Changing a minibinder against a bacterial cyclase

The binder covers a mostly helical patch of a bacterial cyclase, along with nearby loop and strand residues. Charged, polar and nonpolar side chains share this surface.

The target sequence is: MIQYEYEQLNQLIDLTLTLGGDRITAVPGLTTVETTPLQTHETHARSNTKLTLPTHIGTHVDAPYHFVETGKTIDEMPLEKFVGPAILVDLRDCFQSQSPISKQDLLEALQEQSIKQKIVVLFTGWAETNSGKDNYYSSGPYLSNEAALFLRDSSIKAVAIDFPIDKHPKTSKSTKTDFPAHRILLTAEIPIIENLINLHLLISKTFSIWALPLKLKNGDGTATRAVAVIN

The starting binder, 82 residues long, is: SALRELYEPGIAIFSKQAAQSVAGLSDEQRTDYFGYLNPYRKFFRRHAFQLDAGDPEERELKALVRRVIAAIDKIQNKLLDR

All structures here are models, so every effect on binding is computed rather than measured. Each round changes binder residues in the working design, the best one so far, and is judged against it. Changes carry forward only where stated.

What happens with Arg41Gln and Arg82Asp? Binder Arg41 forms salt bridges with target Asp90 and Asp93, close to target Arg92, while Arg82 only grazes target Glu128 and Thr129. The result is a large predicted loss, and the binder cannot be placed reliably. Removing the charge that pairs with the aspartates is a likely cause, though either change could contribute.

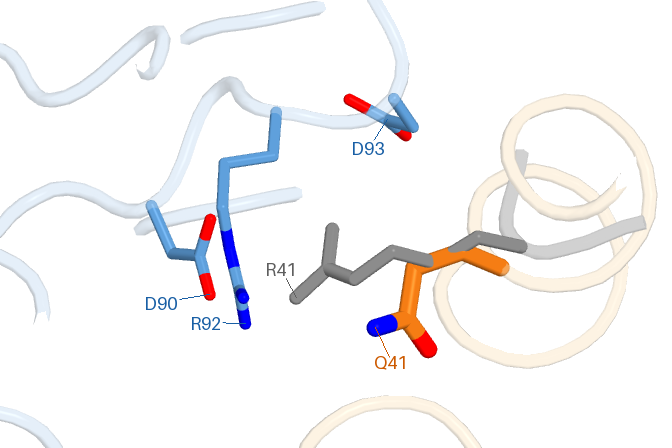
Arg41Gln is shown with target Asp90, Arg92 and Asp93, with the old side chain gray, the new one orange and target residues blue. Only one of the repeated predictions is pictured each time, with dashes for its possible hydrogen bonds; some don't hold up in repeat predictions, and the text doesn't count them.

How do Arg66Lys and Asn77Gln fare, given that Arg66 brushes target Gln111 and Asn77 rests against target His200? They bring a predicted loss. No dependable bound arrangement emerges, so contacts cannot explain the cost of these chemically mild changes.

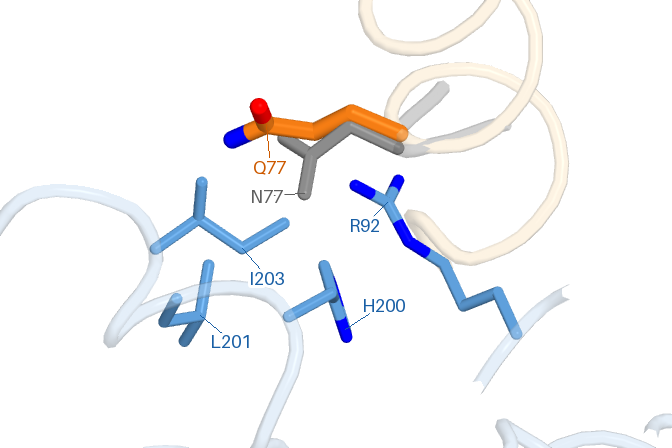
Asn77Gln is shown with target Arg92, His200, Leu201 and Ile203.

What follows from Arg46Trp and Lys62Thr? Binder Arg46 pairs with target Glu108, and Lys62 hardly reaches target Gln111. The predicted loss is large, and the binder's placement becomes uncertain. Tryptophan cannot replace a salt bridge, which makes it the likelier culprit.

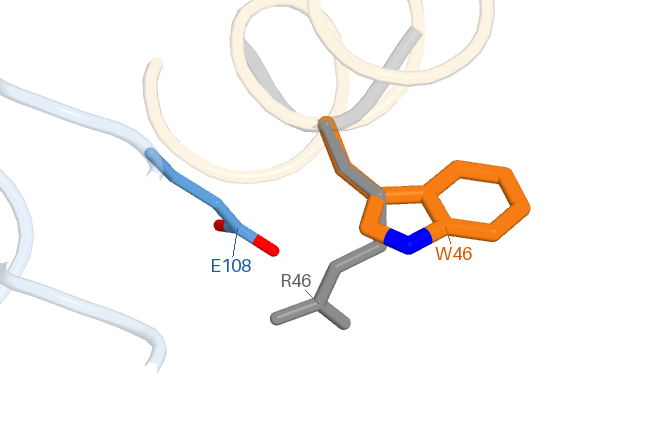
Arg46Trp is shown near target Glu108, with the variant laid onto the earlier design's pose.

What does Gln76Met do, where the glutamine lies against target Arg92? It gives a large predicted gain and enters the working design. Methionine lies against the same arginine, and its flexible, nonpolar chain may better suit that residue's hydrocarbon stem. Elsewhere, binder Arg46 gains a salt bridge to target Asp105 as binder Lys42 loses its own, and binder Asn77 now hydrogen bonds to target Arg92.

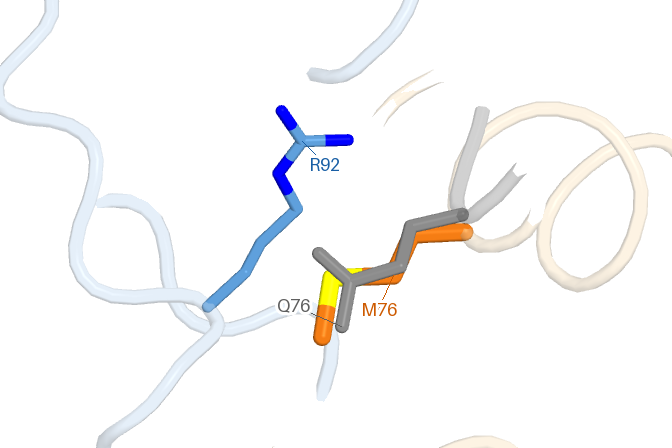
Gln76Met is shown beside target Arg92.

How does the design respond to Arg41Ala and Asp81Thr? Binder Arg41 still bridges target Asp90 and Asp93, while Asp81 skims target His200. A large predicted loss follows, with no trustworthy model of the complex. Both rounds that remove Arg41 end alike, suggesting that its salt bridges matter, although neither changes it alone.

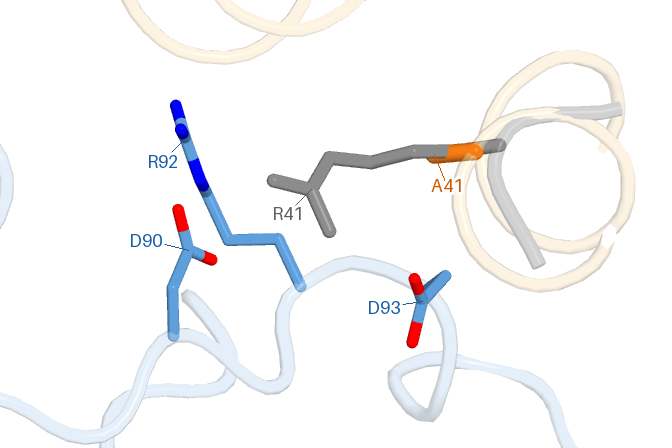
Arg41Ala is shown with target Asp90, Arg92 and Asp93, with the variant laid onto the earlier design's pose.

What comes of Thr31Lys, where the threonine touches target Phe95? Predicted binding is essentially unchanged, so the working design keeps threonine. Lysine retains that contact and adds a hydrogen bond to target Asn130, while binder Asn38 loses touch with target Phe95. These effects may offset each other.

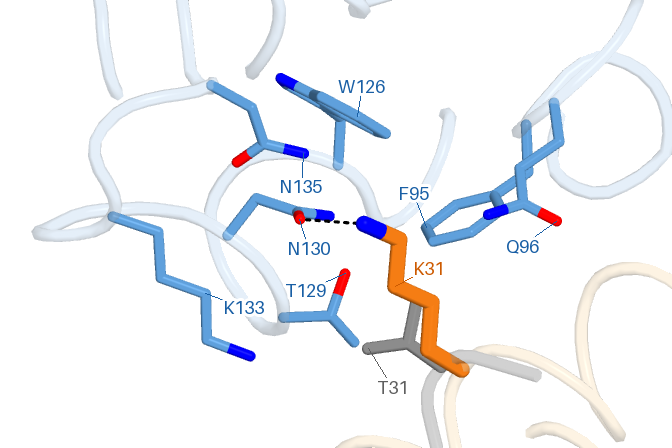
Thr31Lys is shown with target residues including Phe95, Asn130 and Lys133.

What about Met76Glu with Arg82Trp? Binder Met76 lies along target Arg92, and Arg82, in the binder's tail, touches the like-charged target Arg23 and hydrogen bonds to the backbone of target Glu128. This round ends in a large predicted loss. Glu76 forms a salt bridge with target Arg92, and Trp82 keeps the backbone bond, but binder Arg41 and Arg45 lose their bridges to target Asp93 and Glu108, respectively. An added acid may upset the surrounding charge network, though the tryptophan could share the blame.

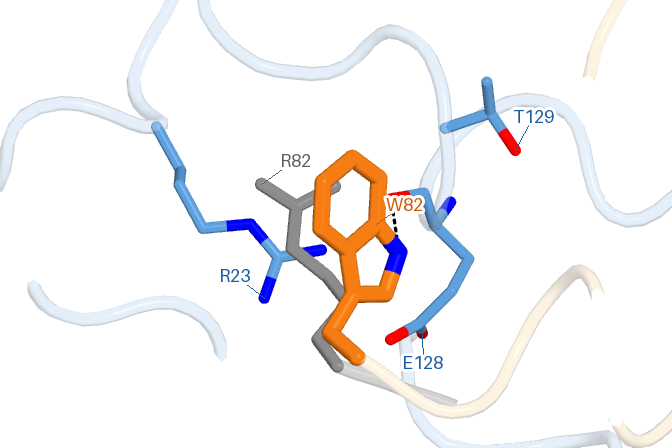
Arg82Trp is shown with target Arg23, Glu128 and Thr129.

Where do Asn77Arg and Leu80Val lead? Binder Asn77 hydrogen bonds to target Arg92, and Leu80 nestles among target Phe123, Gly125, Glu128 and His200. They lead to a large predicted loss and no convincing placement. The new arginine may repel target Arg92, the shorter valine may leave a gap, or both.

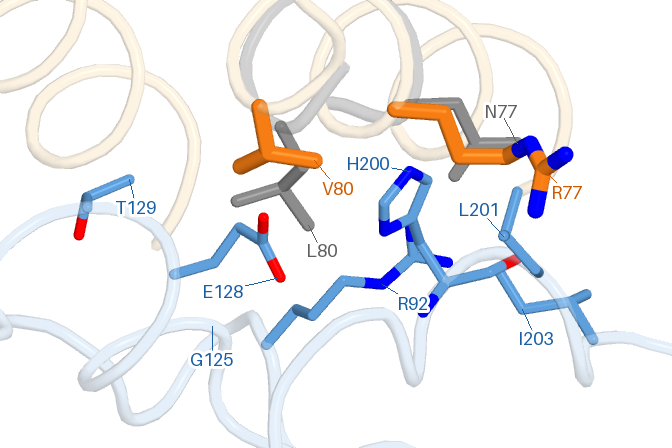
Leu80Val and Asn77Arg are shown with target Arg92, Gly125, Glu128 and His200, with the variant laid onto the earlier design's pose.

What is the effect of Phe49Ile, where the ring leans on target Glu108? This single change causes a large predicted loss. Isoleucine still touches the glutamate, but binder Arg45 loses its salt bridges to target Asp105 and Glu108, and binder Arg66 its hydrogen bond to target Gln111. The broad ring probably supports these neighboring contacts in a way a branched side chain cannot.

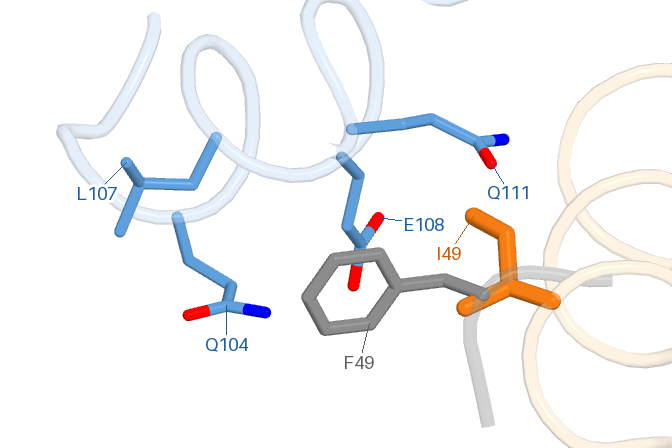
Phe49Ile is shown with target Gln104, Leu107, Glu108 and Gln111.

How do Arg45Asn and Arg82Trp turn out? Binder Arg45 forms salt bridges with target Asp93, Asp105 and Glu108, while Arg82 meets target Arg23 and the Glu128 backbone. The predicted loss is large, and the bound position is unresolved. Short, neutral asparagine presumably cannot span those acids, though the effect of Trp82 is not separated out.

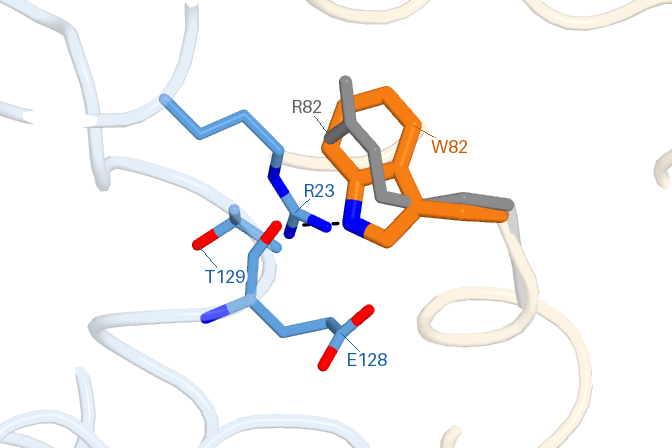
Arg82Trp is shown near target Arg23, Glu128 and Thr129.

What do Thr31Glu and Leu80Thr bring? Binder Thr31 touches target Phe95, and Leu80 sits against target Phe123, Gly125, Glu128 and His200. Together they produce a large predicted loss. Glu31 makes no lasting contact, and Thr80 no longer reaches target Phe123 or Gly125. As with valine, a shorter residue at position 80 may underfill the site, although both rounds include another change.

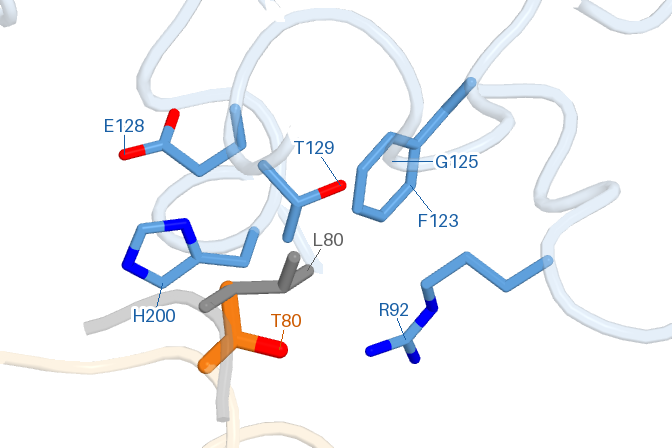
Leu80Thr is shown with target residues including Phe123, Gly125, Glu128 and His200.

What if Arg45Leu is paired with Arg66His? Binder Arg45 spans target Asp93, Asp105 and Glu108, and Arg66 hydrogen bonds to target Gln111. The outcome is a large predicted loss. Leu45 merely rests on target Glu108, and His66 has no stable partner. Binder Lys42 picks up bridges to target Asp93 and Asp105, but these apparently cannot make up for the missing arginines.

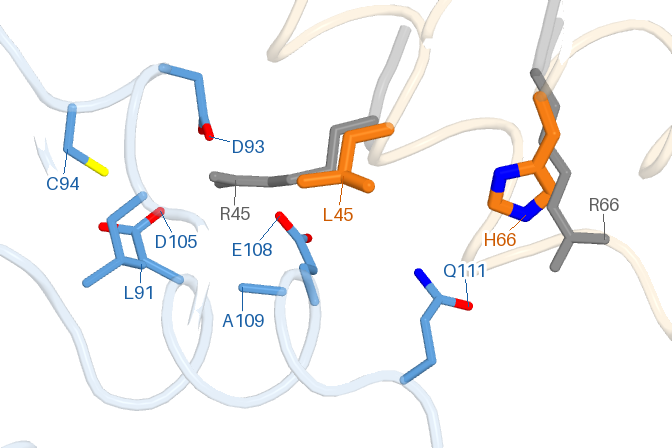
Arg45Leu and Arg66His are shown with target residues including Asp93, Asp105, Glu108 and Gln111.

How does Thr31Lys perform alongside Asn38Ala? Both old residues touch target Phe95, and Asn38 also touches target Asp93. The pair yields a predicted gain, and both changes carry forward. Lys31 contacts target Phe95 and hydrogen bonds to target Asn130, while Ala38 keeps only the Asp93 contact. Since Thr31Lys alone makes little difference, alanine appears decisive, at least with lysine present. It favors helices more than asparagine does and may steady the binder's second helix.

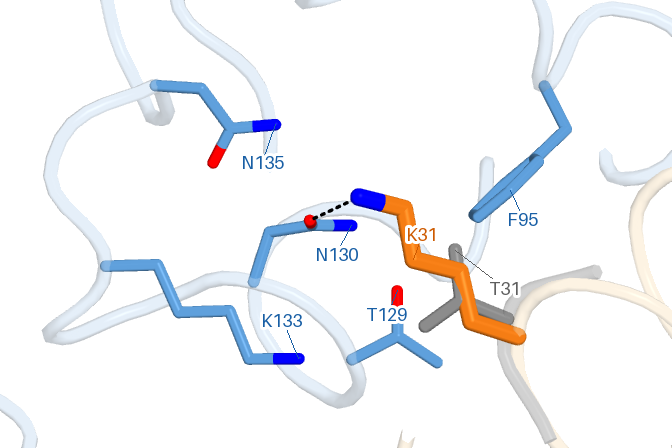
Thr31Lys is shown with target Phe95, Thr129, Asn130, Lys133 and Asn135.

What results from Arg46Lys and Asn77Ile? Binder Arg46 bridges target Asp105 and Glu108, and Asn77 hydrogen bonds to target Arg92. A large loss is predicted. Lys46 pairs only with target Glu108, while Ile77 trades the hydrogen bond for contact with target Ile203. Either missing polar link could be responsible, and lysine's compact tip seems less able to engage both acids.

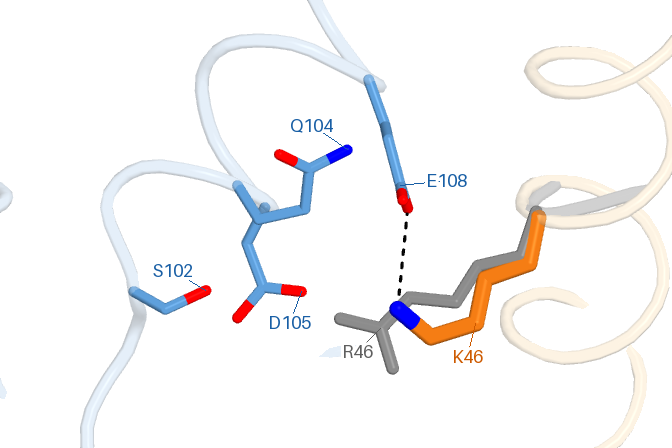
Arg46Lys is shown with target Ser102, Gln104, Asp105 and Glu108.

What happens with Phe34Leu and Asn77Thr? Binder Phe34 lies against target Arg92 and Phe95, and Asn77 hydrogen bonds to that same arginine. There is a predicted gain, and both join the working design. Leu34 touches only target Phe95, while Thr77 keeps the hydrogen bond and adds contact with target His200. Threonine's hydroxyl and methyl groups may suit this mixed site, but neither change can be credited alone.

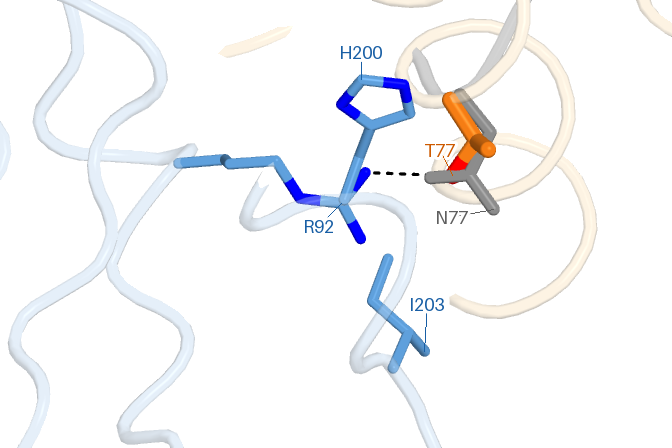
Asn77Thr is shown with target Arg92, His200 and Ile203.

How does Arg46Glu fare, replacing the arginine that pairs with target Asp105 and Glu108? It registers a predicted loss. The salt bridges vanish and Glu46 sits near the like-charged target Glu108, so attraction probably gives way to repulsion.

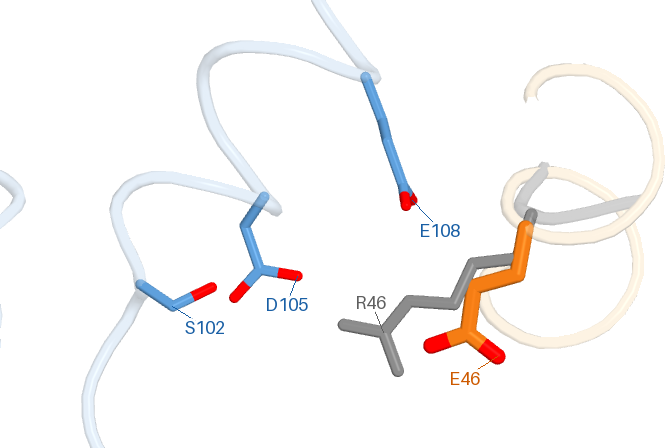
Arg46Glu is shown with target Ser102, Asp105 and Glu108.

What comes of Leu34Glu and Asp81Trp, where Leu34 touches target Phe95 and Asp81 hydrogen bonds to target His200? The predicted loss is large. The binder shifts, with Glu34 bridging to target Arg92 and Trp81 resting on target Leu201, while binder Lys31 loses its bond to target Asn130. The new contacts seem to come at the expense of the earlier fit.

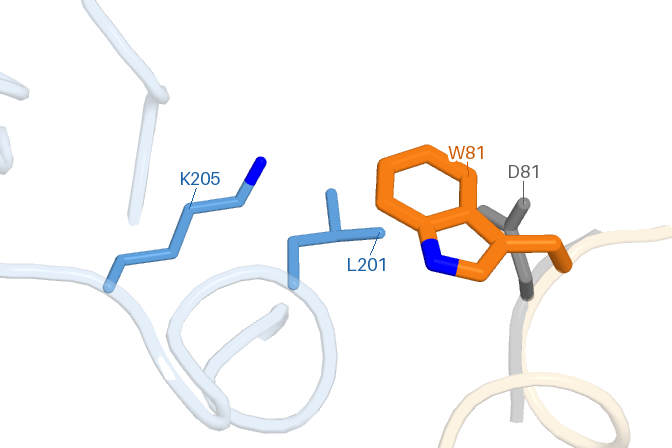
Asp81Trp is shown with target Leu201 and Lys205, with the old binder laid onto the new pose.

The best design overall carries Thr31Lys, Phe34Leu, Asn38Ala, Gln76Met and Asn77Thr. It shows a large predicted gain over the start, and its interface is modeled with confidence.

Its sequence is: SALRELYEPGIAIFSKQAAQSVAGLSDEQRKDYLGYLAPYRKFFRRHAFQLDAGDPEERELKALVRRVIAAIDKIMTKLLDR

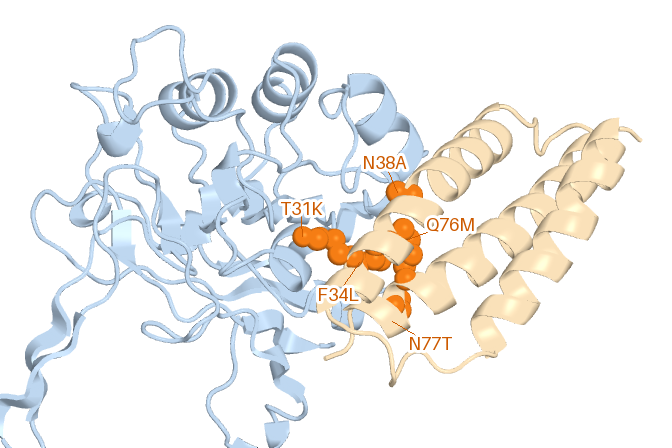
The whole final complex is shown with the target pale blue, the binder pale orange and side chains that differ from the start as orange spheres.

The predictions favor a binder whose second helix presents arginines to the target's acids: Arg41 to target Asp90 and Asp93, Arg45 to target Asp93, Asp105 and Glu108, and Arg46 to target Asp105 and Glu108. Beside them, binder position 49 does better with an aromatic ring than with isoleucine. Small Ala38 is favored in company with Lys31, and nonpolar Leu34 covers target Phe95.

On the binder's third helix, the predictions favor methionine at 76 against target Arg92, the clearest gain from a single change. They also favor a small hydrogen-bonding residue at 77 and a leucine at 80 long enough to reach target Phe123, though these preferences rest on paired changes. They argue against replacing the central arginines, shortening Leu80, or trading nonpolar contacts at 34 and 76 for acids, even when those acids form a salt bridge with target Arg92.